# Nanobody mutations against a cyanobacterial HicB-like antitoxin

Target, a HicB-like antitoxin domain-containing protein from Cyanophyceae: MNCQYSILIQWSNEDQKYIVSLPEFGPYAHTHGNSYEEALKNGQEVLELLIEDYQARNKPLPKPSNLKVTVEV

Starting nanobody: QVQLVESGGGLVQAGGSLRLACIASGRTSLLAAMAWFRQAPGKEREFVAAIVLSDGNTYYGESVKGRFTISRDNAKNTVYLQMNRLKPEDTAVYFCAAALSDRGYVPILDAYFFWGQGTQVTVSS

Backbone model:
């Protein structure tokens, strides 16, 4: 399955690590890493796992988000 | 893939005990918490107990606190639910579940992405 989902990587001062969010999969789809590279790798692995799980349970996958145009400020 | 397989359910007299087990297999290194939920006929799934895999902290629903104990065996990727002083109202299908995050969502049903098929526990009077 081709991956067109968002991966958001944000530094957390509280955790002293990068927190990874997968927003199309809701507020509880997270992982983390100690570097950008580790965080991205872990995020991609979680995406694969979630897609495999949804497909195994015949659960419809969420639609990927489109890029939004930034409103000029 | 993550697979969760429950065992240990059955028929037991009120006041008795049962021990449920949940074996996790596959890409289990991504999991942050494991939990038990239960569903009685005609009711919503109810949180029973959870354990955070990184630190071993445990959480219990009010109806089972003091009677049930969740634990784990790191060597076998297995989580147990020891159920003591069972009551007829404990009768339900018990589901093992796993979450990707332990960030304060432990008792919330929607935080659990991976589920077992369930094991029936029946407590007779």
């Amino acid at each position: 399955m081709n991956c067109q989902y968002s991966i958001l990587i944000q530094w957390s001062n509280e955790d002293q690590k990068y927190i990874v969010s997968l927003p199309e999969f809701g507020p509880y789809a997270h992982t983390h890493g100690n570097s950008y590279e580790e965080a991205l790798k872990n995020g991609q692995e979680v995406l694969e796992l979630l897609i495999e799980d949804y497909q195994a349970r015949n659960k419809p996958l969420p639609k990927p988000s489109n890029l939004k145009v930034t409103v000029e400020v | 893939q993550v697979q969760l397989v429950e065992s240990g359910g059955g028929l037991v007299q009120a006041g008795g005990s049962l021990r449920l087990a949940c074996i996790a297999s596959g890409r289990t290194s991504l999991l942050a918490a494991m939990a038990w939920f239960r569903q009685a006929p005609g009711k919503e799934r109810e949180f029973v107990a959870a354990i955070v895999l990184s630190d071993g902290n445990t959480y219990y629903g009010e109806s089972v606190k003091g009677r049930f104990t969740i634990s784990r065996d790191n060597a076998k990727n297995t989580v147990y639910l020891q159920m003591n002083r069972l009551k007829p109202e404990d009768t339900a299908v018990y589901f093992c579940a796993a979450a990707l995050s332990d960030r304060g969502y432990v008792p919330i049903l929607d935080a659990y992405f991976f589920w077992g098929q369930g094991t029936q526990v029946t407590v007779s009077s």

The target site spans a helical face (Asn42 to Arg57), loop residues Asp15 and Phe25 to Ala29, and strand residues His30 and Thr31. Numbering is sequential along each chain, not by an antibody scheme.

All structures and binding outcomes here are model predictions, not measurements. Each step mutates the incumbent, the best nanobody so far, which stays unless replaced.

## Step 1: Arg103→Asn, Tyr105→Ile, Ala111→Ile

Problem: In CDR3, Arg103 forms a salt bridge with target Asp15, while Tyr105 and Ala111 touch target Tyr28. What do these mutations do?

Solution: Predicted affinity falls, and the model finds no reliable pose. Losing the charge pair may contribute.

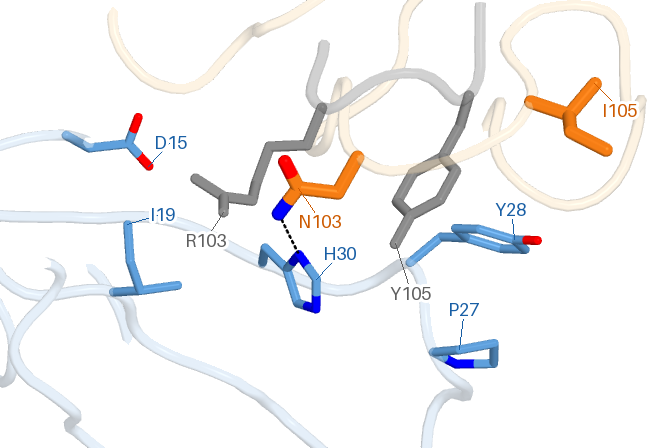
Arg103→Asn and Tyr105→Ile near target Asp15 and Tyr28, with old side chains gray, new ones orange and target residues blue. Throughout, dashed lines are the polar contacts of just the one model drawn; the description keeps to bonds found in a majority of the models.

## Step 2: Leu100→Asp, Ser101→Lys, Phe113→Tyr, Phe114→Pro

Problem: Leu100 contacts target Val46 and Leu50, and Ser101 target His30. Phe113 meets target Tyr28, Ala29 and Leu50, and Phe114 target Leu49 and Asp53. How does this CDR3 variant fare?

Solution: It is computed to be strongly unfavorable, with uncertain docking. Aspartate probably suits the nonpolar patch poorly, and proline may distort the backbone.

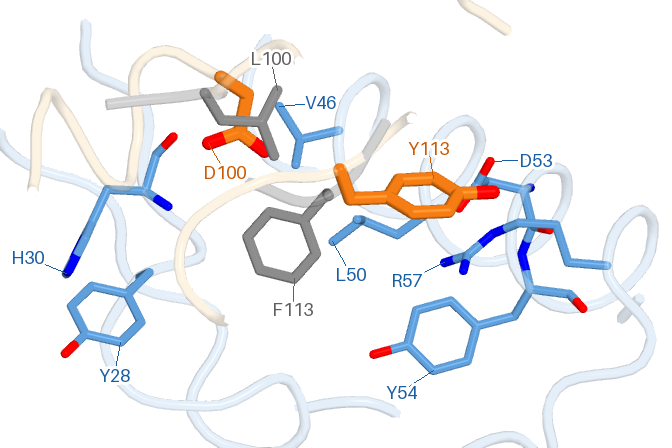
Phe113→Tyr and Leu100→Asp, overlaid on the incumbent's pose, near target Val46 and Leu50.

## Step 3: Arg27→Tyr, Ser101→Thr, Arg103→Met, Phe113→Arg

Problem: CDR1's Arg27 touches target Glu45 and pairs with target Glu48. The other three meet target His30, Asp15 and the Tyr28/Ala29/Leu50 patch, respectively. What happens?

Solution: Predicted affinity falls sharply, leaving no dependable pose. Removing two salt bridges and putting charge on a hydrophobic patch could each hurt.

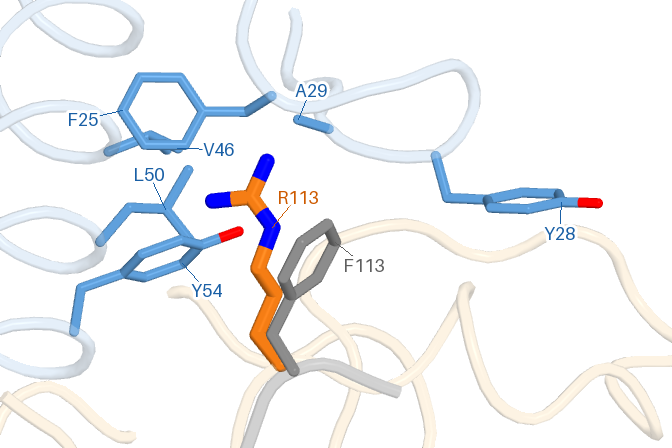
Phe113→Arg, overlaid on the incumbent's pose, near target Tyr28 and Leu50.

## Step 4: Arg27→Lys, Leu30→Phe, Ser101→Thr

Problem: Arg27 engages target Glu45 and Glu48, CDR1's Leu30 lies against target Glu45, Val46 and Leu49, and Ser101 meets target His30. What follows?

Solution: Predicted affinity rises sharply, and this becomes the incumbent. Lys27 rests on target Leu49, and Phe30 covers target Asn42, Glu45 and Val46. Thr101 adds target Tyr28, and Phe114 gains target Leu50. Broader packing may outweigh the lost salt bridge, though no single mutation can be credited.

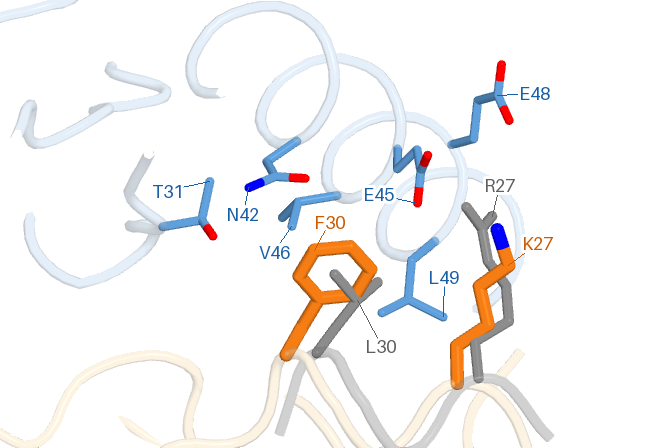
Leu30→Phe and Arg27→Lys near target Asn42, Glu45 and Leu49.

## Step 5: Arg103→Trp, Phe113→Met

Problem: Arg103 pairs with target Asp15, and Phe113 spans target Tyr28, Ala29 and Leu50. How do the replacements compare?

Solution: They are computed to be unfavorable. Trp103 touches target His30 instead, and Met113 keeps only target Leu50. Both the charge pair and the ring's reach probably matter.

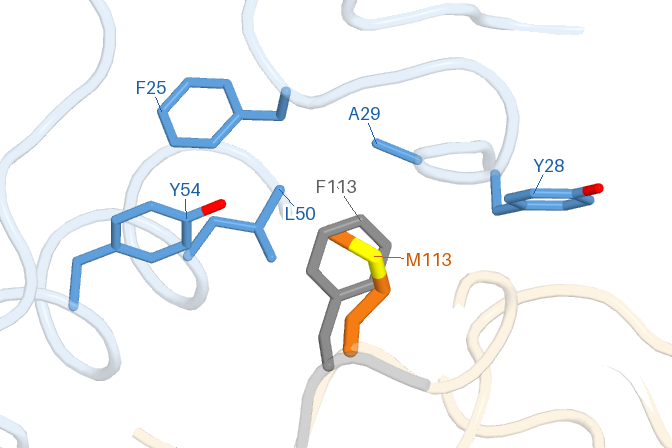
Phe113→Met near target Tyr28, Ala29 and Leu50.

## Step 6: Ala111→Ile, Phe113→Tyr

Problem: Both original residues touch target Tyr28, and Phe113 also meets target Ala29 and Leu50. What does enlarging them do?

Solution: Predicted affinity falls. Ile111 still touches target Tyr28. Tyr113 keeps the ring's contacts and adds hydrogen bonds to the target's Phe25 and Ala29 backbone and, through its own backbone, to target Arg57. These contacts leave the decline unexplained.

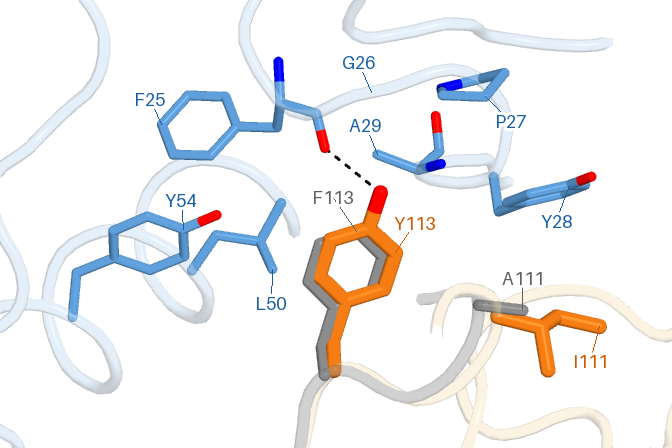
Phe113→Tyr and Ala111→Ile near target Phe25, Tyr28 and Ala29.

## Step 7: Phe30→Met, Leu100→Arg, Tyr105→Arg, Ile108→Leu

Problem: Phe30 and Leu100 sit on the target helix around Val46. In CDR3, Tyr105 now lacks a steady partner and Ile108 touches target Tyr28. What results?

Solution: The set is computed to be very unfavorable, and its placement is unreliable. Arginine beside target Val46 and Leu50 is a plausible cause.

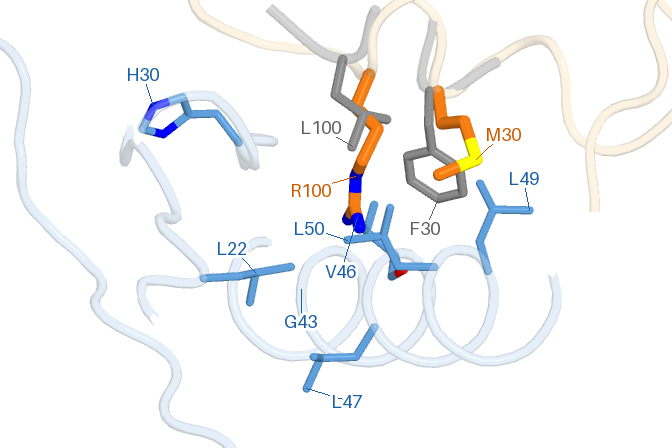
Phe30→Met and Leu100→Arg, overlaid on the incumbent's pose, near target Val46 and Leu50.

## Step 8: Phe30→Asn, Ala111→Met

Problem: Phe30 covers target Asn42, Glu45 and Val46, and Ala111 touches target Tyr28. Which way does the prediction move?

Solution: Predicted affinity falls steeply. Asn30 hydrogen-bonds to target Thr31 and Glu45 but packs only against Val46, and Met111 stays on target Tyr28. Lys27 pairs with target Glu48, while Phe114 loses target Leu50. The polar gains apparently cannot replace lost packing.

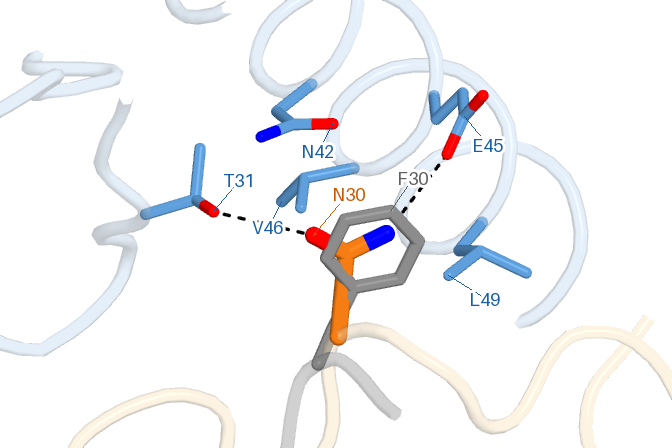
Phe30→Asn near target Thr31, Glu45 and Val46.

## Step 9: Tyr105→Phe, Phe113→Asp, Phe114→Val

Problem: Tyr105 has no steady contact, while the two phenylalanines together cover target Tyr28, Ala29, Leu49, Leu50 and Asp53. What is the effect?

Solution: A large fall in predicted affinity comes with an unresolved pose. Removing both rings likely strips cover from the target's leucines.

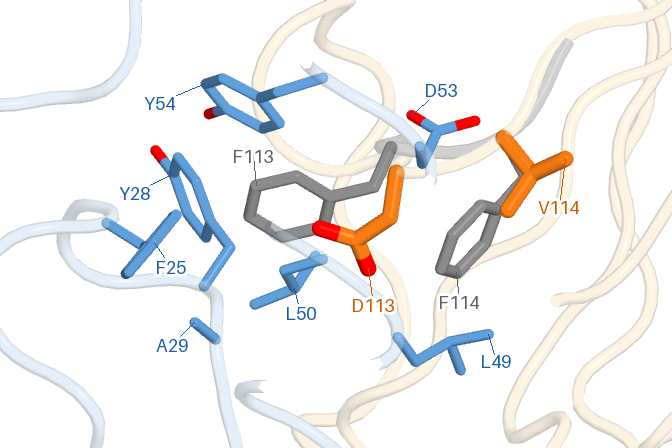
Phe113→Asp and Phe114→Val, overlaid on the incumbent's pose, near target Leu49 and Leu50.

## Step 10: Tyr105→Asp, Ala111→Phe

Problem: Tyr105 lacks a consistent partner, and Ala111 lies against target Tyr28. How does this pair fare?

Solution: It is computed to be favorable and becomes the incumbent. Phe111 packs against target Tyr28, which Asp105 only grazes, and Phe114 loses target Leu50. A ring may suit that tyrosine better than isoleucine or methionine, but neither mutation is tested alone.

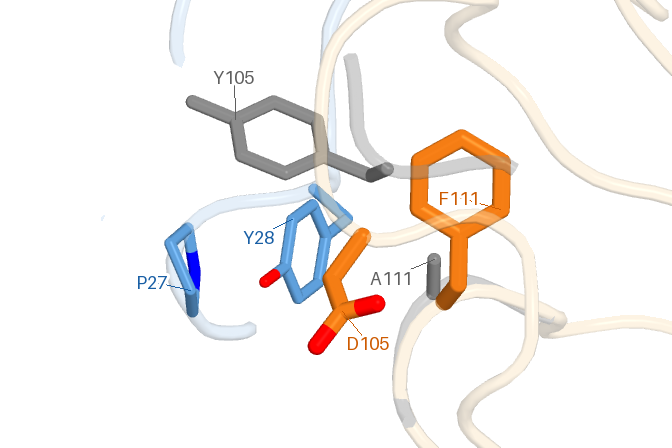
Ala111→Phe and Tyr105→Asp near target Pro27 and Tyr28.

## Step 11: Phe30→Leu, Thr101→Ile

Problem: Phe30 now covers target Asn42, Glu45, Val46 and Leu49, and Thr101 meets target Tyr28 and His30. What happens?

Solution: Predicted affinity falls markedly, and docking becomes uncertain. Leucine may cover less of the helix, and isoleucine may crowd a spot suited to a small hydroxyl side chain.

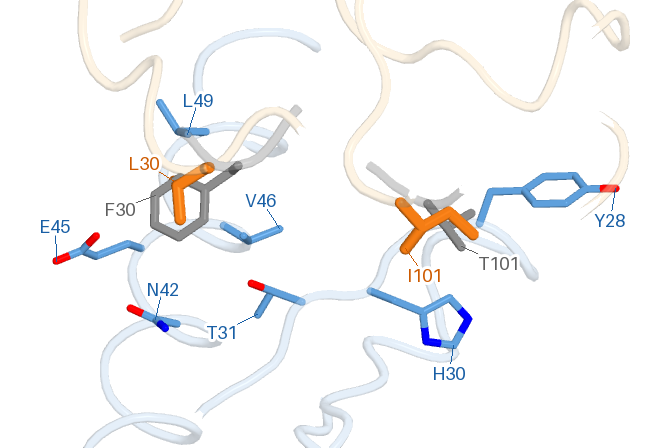
Phe30→Leu and Thr101→Ile near target His30 and Val46.

## Step 12: Thr101→Tyr, Phe111→Leu, Phe113→Ile, Phe114→Leu

Problem: Thr101, Phe111 and Phe113 surround target Tyr28, and Phe114 touches target Asp53. How does redistributing the rings turn out?

Solution: The change is computed to be highly unfavorable, without a trustworthy pose. Hydrophobicity alone seems insufficient, though bulk at 101 could also be responsible.

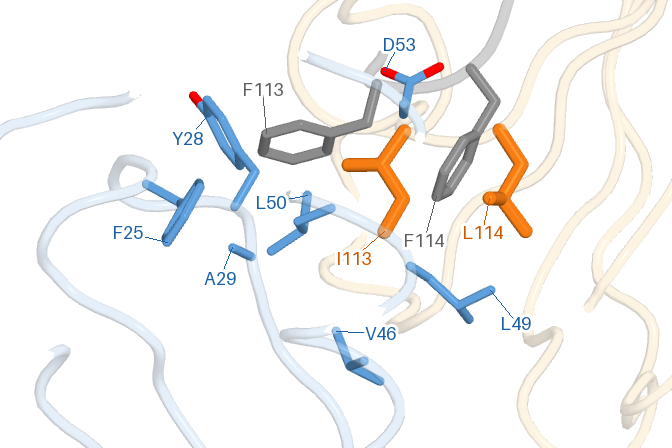
Phe113→Ile and Phe114→Leu near target Tyr28, Leu50 and Asp53.

## Step 13: Asp110→Ser, Phe111→Tyr, Phe113→Glu, Phe114→Thr

Problem: CDR3's Asp110 brushes target Tyr28, Phe111 and Phe113 pack against it, and Phe114 meets target Asp53. What do these polar replacements do?

Solution: Predicted affinity falls far, and no convincing pose emerges. Glutamate against target Leu50 is a likely liability.

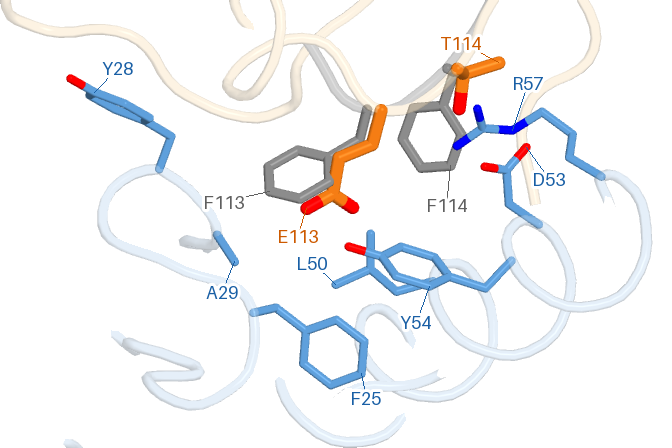
Phe113→Glu and Phe114→Thr, overlaid on the incumbent's pose, near target Leu50 and Asp53.

## Step 14: Leu100→Tyr, Thr101→Lys, Arg103→Ala, Asp110→Thr

Problem: In order, these residues meet target Val46 and Leu50, Tyr28 and His30, Asp15, and (lightly) Tyr28. What is the outcome?

Solution: The combination is computed to be strongly unfavorable, with doubtful placement. Larger residues at 100 and 101 may not fit, and alanine cannot form the salt bridge.

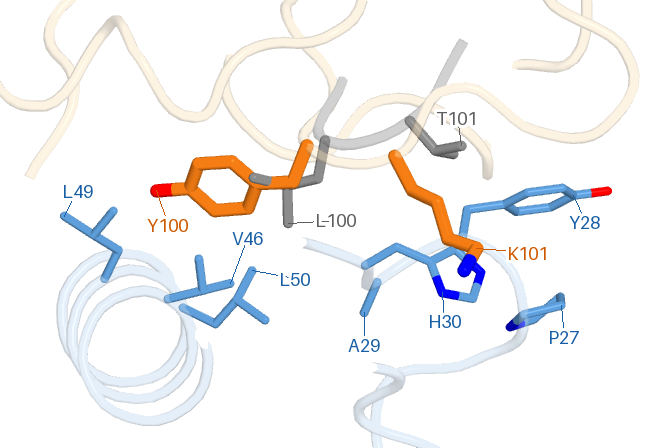
Leu100→Tyr and Thr101→Lys, overlaid on the incumbent's pose, near target His30 and Val46.

## Step 15: Lys27→Ser, Thr101→Asn, Phe113→Glu, Phe114→His

Problem: Lys27 rests on target Leu49, Thr101 and Phe113 share target Tyr28, and Phe114 touches target Asp53. How does this set compare?

Solution: Predicted affinity again falls steeply, with no settled pose. Lost nonpolar contact is the probable reason.

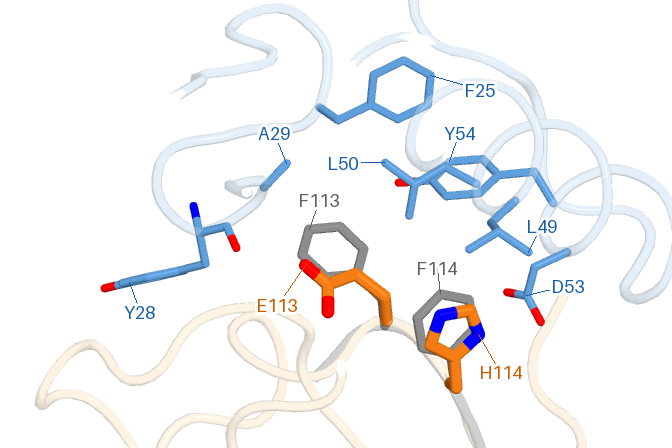
Phe113→Glu and Phe114→His, overlaid on the incumbent's pose, near target Leu50 and Asp53.

## Step 16: Phe30→Tyr, Val52→Ile, Asp110→Glu, Phe113→Tyr

Problem: Phe30 lies along the target helix, and Phe113 spans target Tyr28, Ala29 and Leu50. CDR2's Val52 has no steady contact, and Asp110 skims target Tyr28. What follows?

Solution: Predicted affinity rises, giving a new incumbent. Both tyrosines keep their packing. Tyr30 adds hydrogen bonds to target Asn42 and Glu45, and Tyr113 to the target's Phe25 and Ala29 backbone. Leu100 gains target Ala29, while Ile52 and Glu110 remain peripheral. The hydroxyls may help, but Tyr113 makes the same bonds in step 6, so its contribution is uncertain.

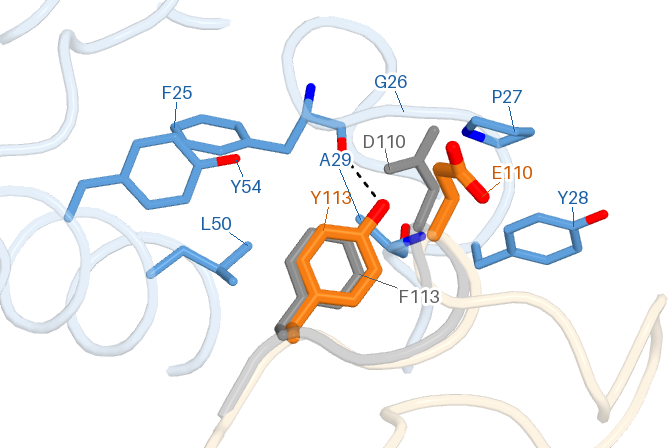
Phe113→Tyr and Asp110→Glu near target Phe25, Tyr28 and Ala29.

## The final design

The best design combines steps 4, 10 and 16. Its modelled interface is confident, and its predicted affinity is far above the starting nanobody's.

Final nanobody: QVQLVESGGGLVQAGGSLRLACIASGKTSYLAAMAWFRQAPGKEREFVAAIILSDGNTYYGESVKGRFTISRDNAKNTVYLQMNRLKPEDTAVYFCAAALTDRGDVPILEFYYFWGQGTQVTVSS

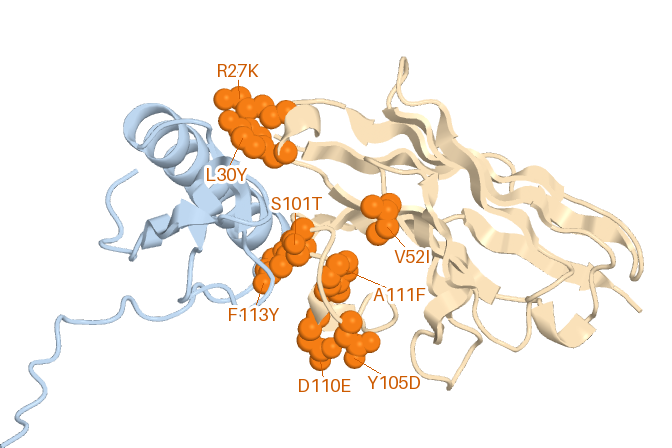
The final complex, with the target pale blue, the nanobody pale orange and side chains differing from the start as orange spheres.

## What this target wants

Since mutations always come in groups, these preferences are inferences. Along the target helix, the predictions favor an aromatic ring at nanobody position 30, leucine at 100 against target Val46 and Leu50, and phenylalanine at 114 against target Leu49 and Asp53. Around target Tyr28, they favor small threonine at 101, phenylalanine at 111, and phenylalanine or tyrosine at 113, supported by Ile108.

Positive residues complement the acidic edges: in the final model, Lys27 pairs with target Glu45 and Arg103 with target Asp15.

The predictions argue against charge at 100 or 113, bulk at 101, and removing Arg103 or the rings at 30, 113 and 114. Hydrogen bonds appear most useful when added to packing rather than exchanged for it.